Scientist: What is the target, and where does the nanobody sit?

Colleague: It is a ribosomal subunit interface protein from Cellvibrionaceae. The site spans its beta strands and a neighbouring helix.

Scientist: Here are the sequences, numbered sequentially rather than by an antibody scheme.

Target: MQINLSGHHVEVTEALRQCVHAKLSKVFSHNPSLSSISVVLNVEPKQQSVEMITQFMGTQVAIRAVAQDLYEAIPSAAKKLEAALKHRKGQVKSHGNTRVSDNITDGLSVAANVSDEEVNNVA

Starting nanobody: QVQLQESGGGLVQAGGSLRLSCAASGRTDSVFAYGWFRQAPGKEREFVATIFASSGNPYYTDSVKGRFTISRDNAKNTVYLQMNSLKPDDTAVYYCAATNSDVFYPDPSSGYDYWGQGTQVTVSS

Modelled complex:
Amino acid sequence: MQINLSGHHVEVTEALRQCVHAKLSKVFSHNPSLSSISVVLNVEPKQQSVEMITQFMGTQVAIRAVAQDLYEAIPSAAKKLEAALKHRKGQVKSHGNTRVSDNITDGLSVAANVSDEEVNNVA
Amino acid sequence: QVQLQESGGGLVQAGGSLRLSCAASGRTDSVFAYGWFRQAPGKEREFVATIFASSGNPYYTDSVKGRFTISRDNAKNTVYLQMNSLKPDDTAVYYCAATNSDVFYPDPSSGYDYWGQGTQVTVSS
Repeated sequence: MQINLSGHHVEVTEALRQCVHAKLSKVFSHNPSLSSISVVLNVEPKQQSVEMITQFMGTQVAIRAVAQDLYEAIPSAAKKLEAALKHRKGQVKSHGNTRVSDNITDGLSVAANVSDEEVNNVA
Repeated sequence: QVQLQESGGGLVQAGGSLRLSCAASGRTDSVFAYGWFRQAPGKEREFVATIFASSGNPYYTDSVKGRFTISRDNAKNTVYLQMNSLKPDDTAVYYCAATNSDVFYPDPSSGYDYWGQGTQVTVSS
């Protein structure tokens, strides 16, 4: 499991690196299929932010967290990332109902296909 | 609030190169990320590349790594996709996309808020 950490307008100190690794270790623990997470720390005159991107369960997942300093932004980003990964798990783990979460709102999914064969219906 | 317009598509022989452009206008100062997606005939729209607006860091799908480069010219508000070593399998309509959300799932149906109209890329063998 790998963390690719960089800074934009900020030097990545050992303290920042340790903070990122500590907060993401739980994310990797809860999501053992993750191979890597890319992290960018940004410092701008008015605010500081953290961007995180990974691939998870066949899709890219990305988040941004903004705070007054990076030590606030990093925990916030890790929480957002874990919530986004959990949401993706819920989409994939709709076993037998993978399309239900996408089209259960159609109201016609009596055969587990939400569009009751409208994909096969020319009229 | 963000408008996107692609250009630069066309016909090219396998092994050739092409550069796509995406002109962004409107409230571009709030954009988190720009992306390129593509849709081949009979296939679902798929992710190609993303560039973060703030950092300029890129991310690529595995099938294009080392061949495609996403970049951004902040002064022109334009995102580029340089496509090298093109293969017939790269034939698709290419779409530029953007999001101003802080959390997104890069699913074409739910991950990006703004889309261009697309530009056709055709790679002949």

Colleague: Every structure and effect on binding here is computed, not measured. Each candidate is compared with its parent, the best design so far.

Scientist: In the binder's CDR1, Phe32 rests against target Glu51, Ala62, Ile63 and Arg64. What does Phe32 to Leu do?

Colleague: It brings a large predicted loss, with no reliable pose. Leucine probably cannot cover that patch as the ring does.

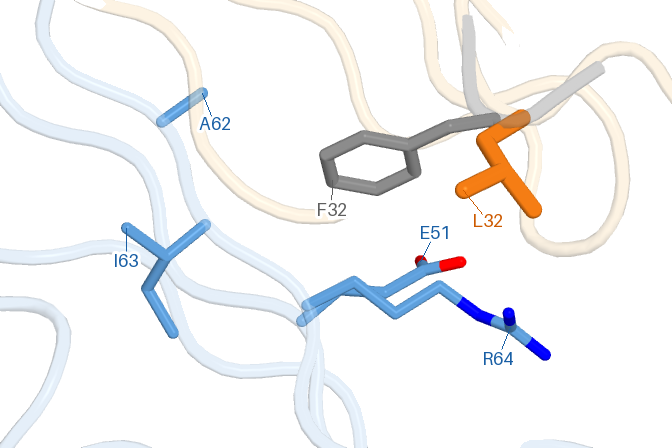
Phe32 to Leu beside target Glu51, Ala62, Ile63 and Arg64, with the old side chain gray, the new orange and target residues blue. Throughout, dashed lines are the polar contacts of just the one model drawn; some don't hold up in repeat predictions, and the text doesn't count them.

Scientist: What about Phe32 to Glu, Thr50 to Glu and Tyr59 to Ser? In CDR2, Thr50 grazes target Gln60, while Tyr59 touches Ile53 and Gln60 and hydrogen-bonds to Gln55.

Colleague: A large predicted loss, and placement becomes uncertain. Removing both rings could be responsible, as could putting an acid near target Glu51.

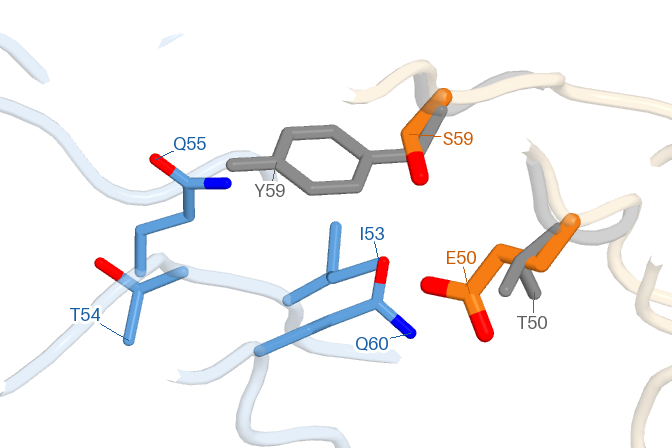
Tyr59 to Ser and Thr50 to Glu, overlaid on the parent's pose near target Ile53, Gln55 and Gln60.

Scientist: In CDR3, Ser101 brushes target Arg64, Asp102 salt-bridges Arg64 and Lys80, and the Asp102 and Phe104 backbones pair with those of Arg64 and Ala62. How do Ser101 to Asn, Asp102 to Trp and Phe104 to Glu fare?

Colleague: Together they give a large predicted loss and no convincing complex. Losing the salt bridges may contribute, but no mutation is isolated.

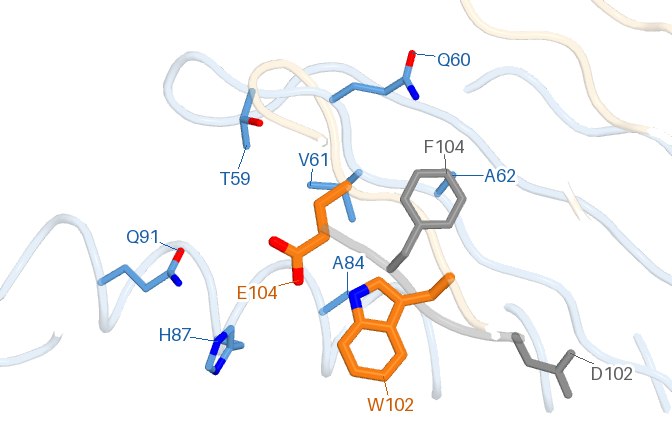
Asp102 to Trp and Phe104 to Glu, overlaid on the parent's pose near target Gln60, Ala62 and His87.

Scientist: Binder Tyr105 lies against Ala84 and His87 on the target helix. Suppose Tyr105 to Leu accompanies Tyr59 to Phe?

Colleague: That is a predicted loss. The binder shifts, with Leu105 meeting target Val61 and Phe59 touching Gln55 and Gln60. The missing hydrogen bond to Gln55 may matter, though the effects cannot be separated.

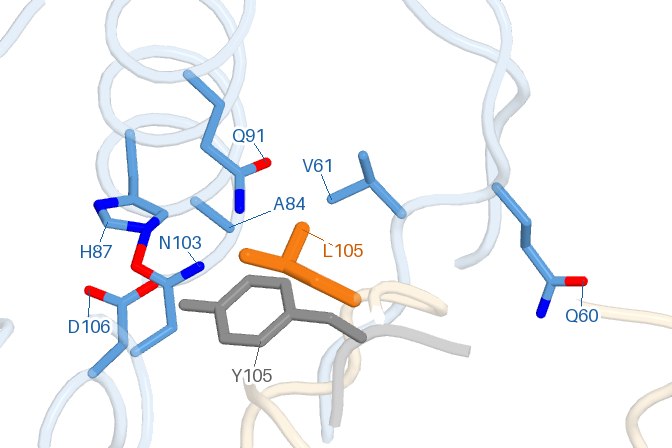
Tyr105 to Leu near target Val61, Ala84 and His87.

Scientist: And Tyr105 to Lys alone, at that same helix contact?

Colleague: The predicted loss is large, leaving no dependable pose. This patch seems to prefer a hydrophobic group to a positive charge.

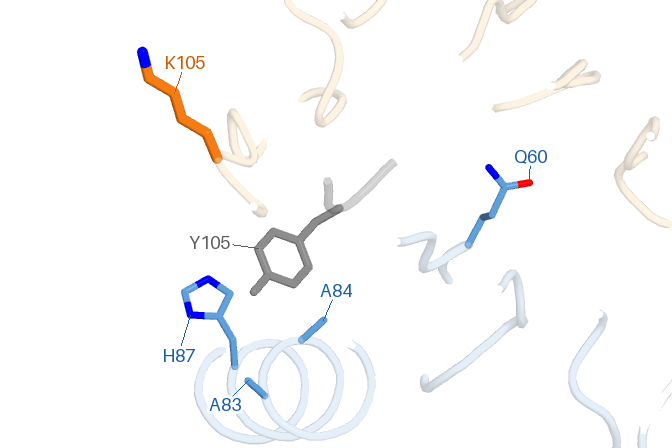
Tyr105 to Lys, overlaid on the parent's pose near target Ala84 and His87.

Scientist: Consider Phe52 to Trp, Ser54 to Val and Asn100 to Gly. Phe52 contacts target Ile53 and Ala62, Ser54 hydrogen-bonds to His8 and Glu44, and Asn100's backbone bonds to Arg64.

Colleague: This candidate shows a predicted loss. In a shifted pose, Trp52 adds target Gln60, Val54 meets His8, Asn42 and Glu51, and Gly100 keeps the backbone bond. Extra bulk or a looser CDR3 might outweigh the new contacts.

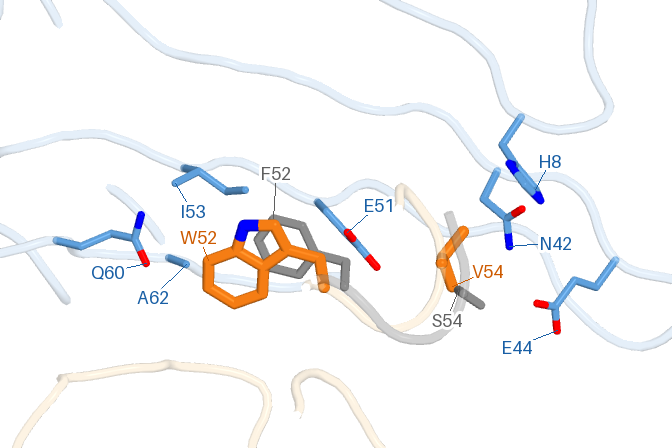
Phe52 to Trp and Ser54 to Val near target His8, Asn42, Glu51 and Ile53.

Scientist: What happens with Asp102 to Arg, where the acid pairs with target Arg64 and Lys80?

Colleague: A large predicted loss follows, without a trustworthy placement. Reversing the charge probably turns attraction into repulsion.

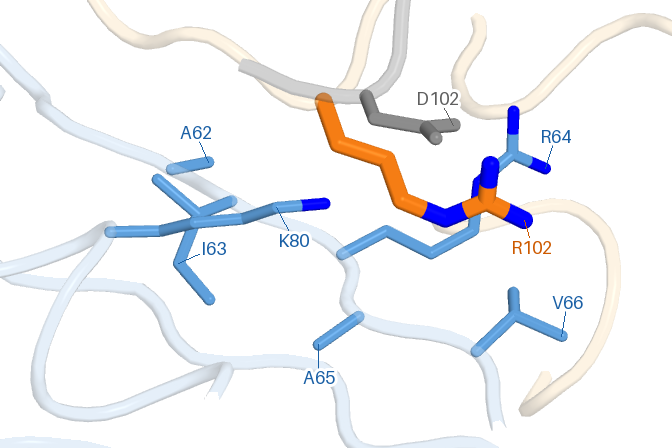
Asp102 to Arg, overlaid on the parent's pose near target Arg64 and Lys80.

Scientist: Binder Val103 nestles against target Ile63 and Lys80. How about Val103 to Leu with Ser54 to Asn?

Colleague: They cause a large predicted loss, and the pose is unresolved. Leucine may crowd the space between strand and helix, but Asn54 could also be responsible.

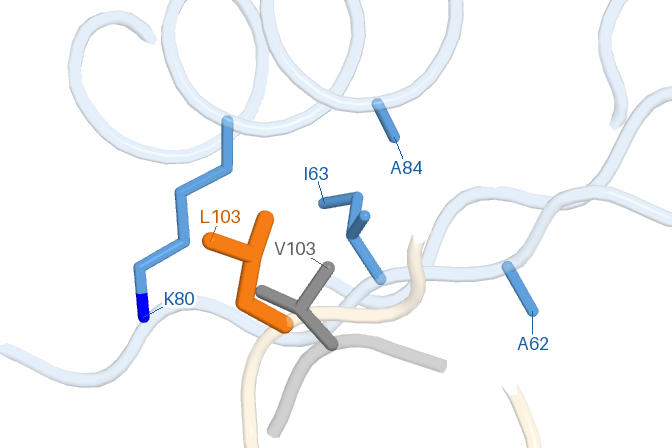
Val103 to Leu among target Ala62, Ile63, Lys80 and Ala84.

Scientist: Take Ser30 to Val, Ser54 to Ala and Tyr112 to Arg. Ser30 skims target Arg64, Ser54 bonds to His8 and Glu44, and Tyr112 has no consistent partner.

Colleague: A large predicted gain makes this the new parent. Yet Val30 still only skims target Arg64, Ala54 grazes His8, Asn42 and Glu51, and Arg112 finds no lasting contact. The binder shifts, bringing Thr50 onto target Ile53, Phe52 onto Val40 and Ser55 onto His8, while giving up some packing at Gln60 and Ala62. That repositioning may help; the mutated residues' own contacts do not explain the result.

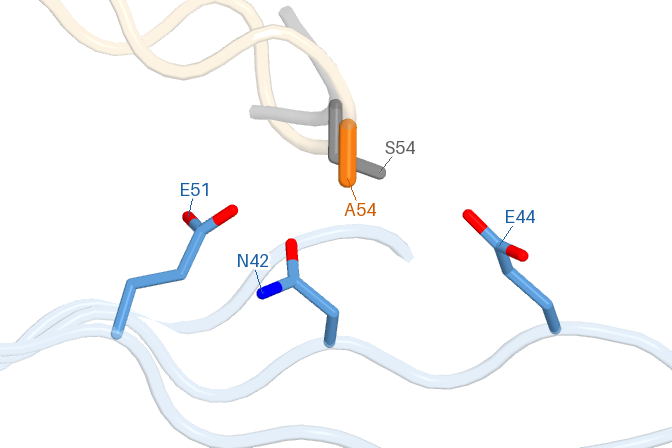
Ser54 to Ala near target Asn42, Glu44 and Glu51.

Scientist: In this parent, Asp102 still bridges target Arg64 and Lys80. What does Asp102 to Asn give?

Colleague: A predicted loss. The pose moves, and Asn102 hydrogen-bonds to target Arg64, keeping the backbone pairing but neither salt bridge. Since the shapes are similar, the charge itself appears to matter.

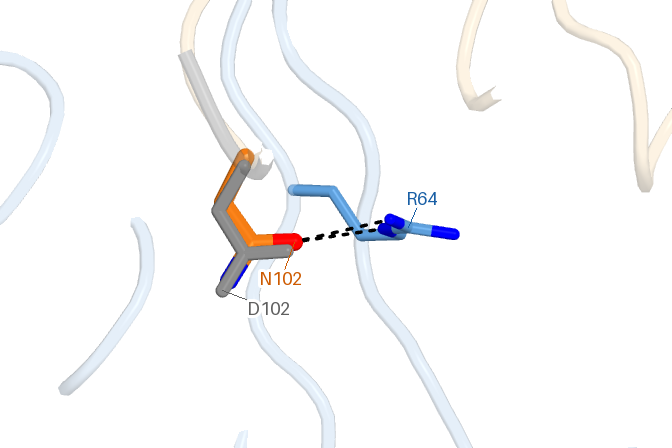
Asp102 to Asn beside target Arg64, with the parent overlaid on the new pose.

Scientist: What of Phe52 to Glu, Tyr59 to Val and Phe104 to Tyr? Phe52 now covers target Val40, Glu51 and Ile53, Tyr59 covers Ser38, Ile53 and Gln55, and Phe104 pairs with Ala62's backbone.

Colleague: The combination suffers a large predicted loss, with no credible pose. Stripping both rings from target Ile53 is a plausible cause, though the added hydroxyl at binder position 104 might also interfere.

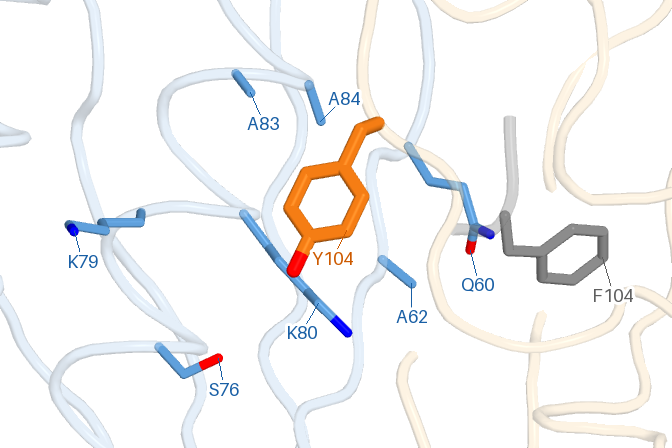
Phe104 to Tyr, overlaid on the parent's pose near target Gln60, Ala62 and Lys80.

Scientist: Binder Ala54 only grazes target His8, Asn42 and Glu51. What about Ala54 to Thr?

Colleague: It yields a predicted gain and is carried forward. Thr54 settles against target Asn42 and Glu44, so a slightly larger, polar side chain seems to suit this polar corner.

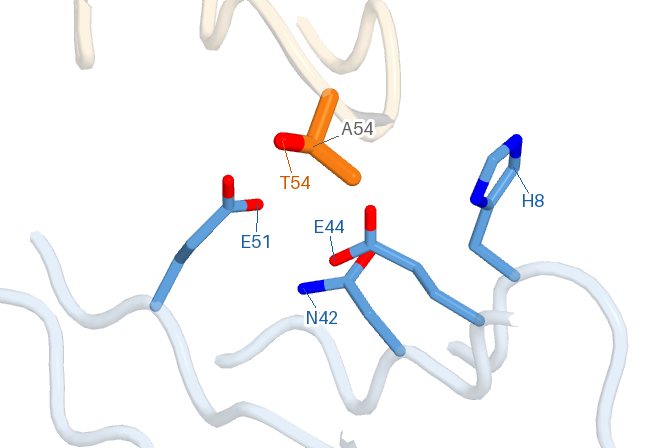
Ala54 to Thr near target Asn42 and Glu44, with the parent overlaid on the new pose.

Scientist: Binder Phe104 now bonds through its backbone to target Gln60 and Ala62. How does Phe104 to Leu fare?

Colleague: It produces a large predicted loss. Leu104 keeps only the Ala62 bond. Binder Phe32 loses target Glu51 and Ala62, and framework Phe37 loses Gln60. The ring may brace the binder's loops, something backbone contacts alone would not reveal.

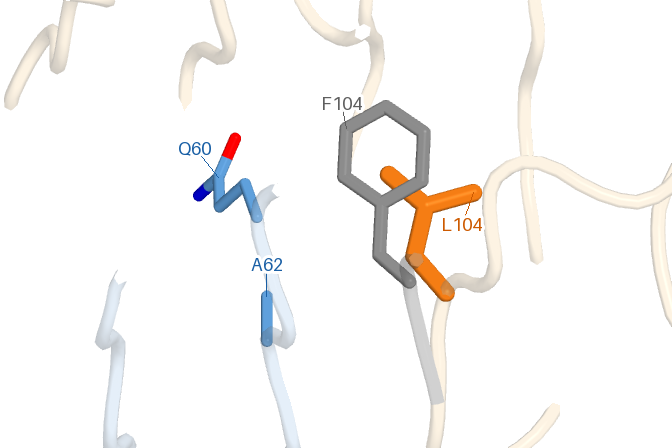
Phe104 to Leu beside target Gln60 and Ala62.

Scientist: And Asn100 to Ser with Tyr105 to Leu? Asn100's backbone bonds to target Arg64, while Tyr105 touches Val61 and Ala84 and hydrogen-bonds to His87.

Colleague: That is a predicted gain, and both mutations join the parent. Ser100 merely brushes target Arg64, while Leu105 lies against His87, Arg88 and Leu108, possibly a better hydrophobic fit. Leu105 also appears in an earlier losing candidate, so the parent or the accompanying mutation probably matters.

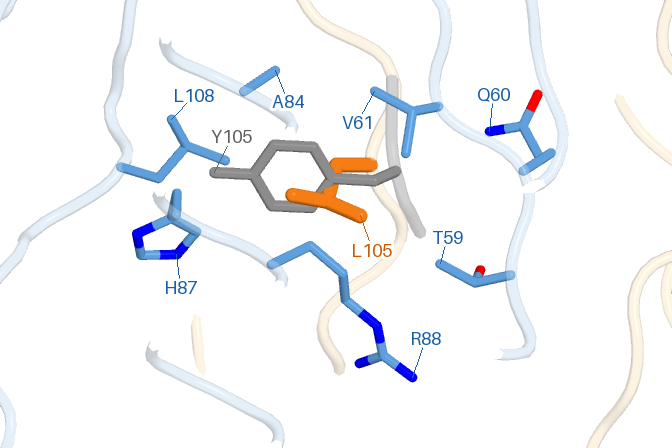
Tyr105 to Leu near target His87, Arg88 and Leu108.

Scientist: Binder Phe52 now spans target Val40, Glu51, Ile53 and Ala62, and Arg112 hydrogen-bonds to target Leu108's backbone. What follows from Phe52 to Leu and Arg112 to Tyr?

Colleague: A predicted loss. Leu52 retains only target Ile53 and Ala62, and Tyr112 has no stable partner. The pose shifts, making some new contacts but pulling framework Phe37 and Phe47 off target Gln60. Either reduced coverage or the lost hydrogen bond could explain it.

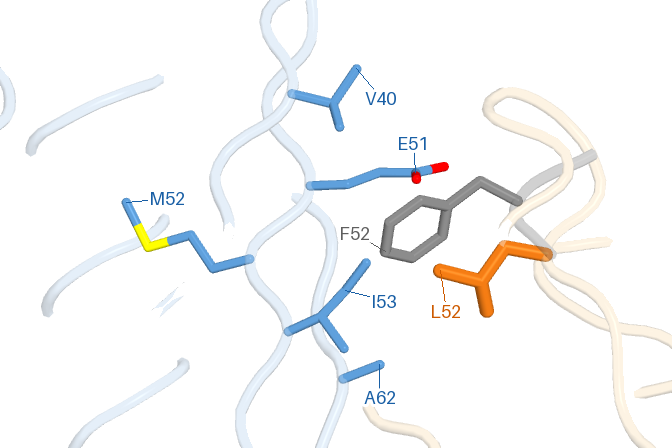
Phe52 to Leu near target Val40, Glu51, Ile53 and Ala62.

Scientist: How about Pro106 to Ile and Asp107 to Asn? Pro106 leans on target Gln60, and Asp107 just reaches Gln91.

Colleague: The result is a large predicted loss. Ile106 moves to target Thr59, Asn107 makes only glancing contacts, and binder Leu105 loses target Arg88. Proline's rigidity may shape CDR3, though removing the neighbouring charge could count too.

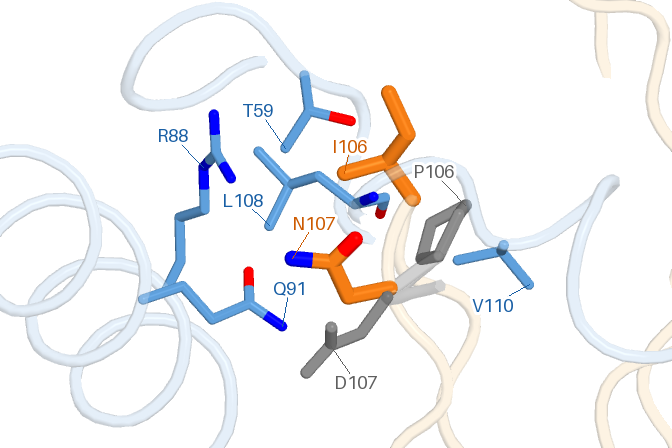
Pro106 to Ile and Asp107 to Asn near target Thr59, Arg88, Gln91 and Leu108, with the parent overlaid on the new pose.

Scientist: Which design is best overall?

Colleague: The one carrying Ser30 to Val, Ser54 to Thr, Asn100 to Ser, Tyr105 to Leu and Tyr112 to Arg. It shows a large predicted gain over the start, with a confidently modelled interface.

Its sequence: QVQLQESGGGLVQAGGSLRLSCAASGRTDVVFAYGWFRQAPGKEREFVATIFATSGNPYYTDSVKGRFTISRDNAKNTVYLQMNSLKPDDTAVYYCAATSSDVFLPDPSSGRDYWGQGTQVTVSS

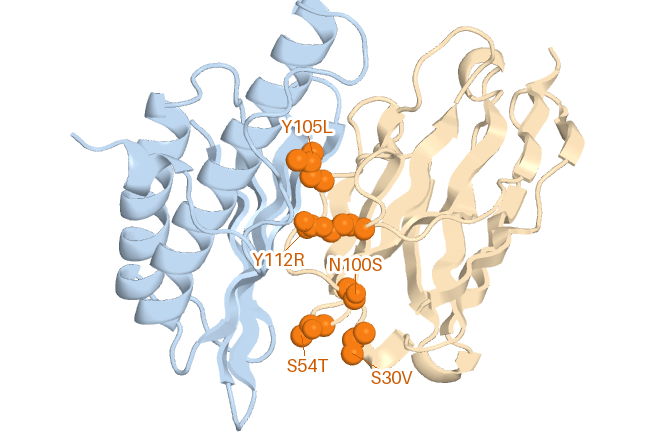
The final complex, with the target pale blue, the binder pale orange and side chains that differ from the start as orange spheres.

Scientist: So what does this target want from a binder?

Colleague: The predictions favor aromatic cover of its strands: binder Phe32 over target Glu51 and Ala62 through Arg64, and, on evidence from combined mutations, Phe52 and Tyr59 around target Ile53. They favor a CDR3 that pairs with the target's backbone, with an acid at 102 facing target Arg64 and Lys80, and phenylalanine at 104. Threonine suits binder position 54, and the best combination puts Leu105 against the helix and Arg112 by target Leu108.

They argue against shrinking binder Phe32 or Phe104 to leucine, neutralizing or reversing the charge at 102, and placing lysine at 105. Binder Val103 and Pro106 also look worth keeping, though neither is tested alone.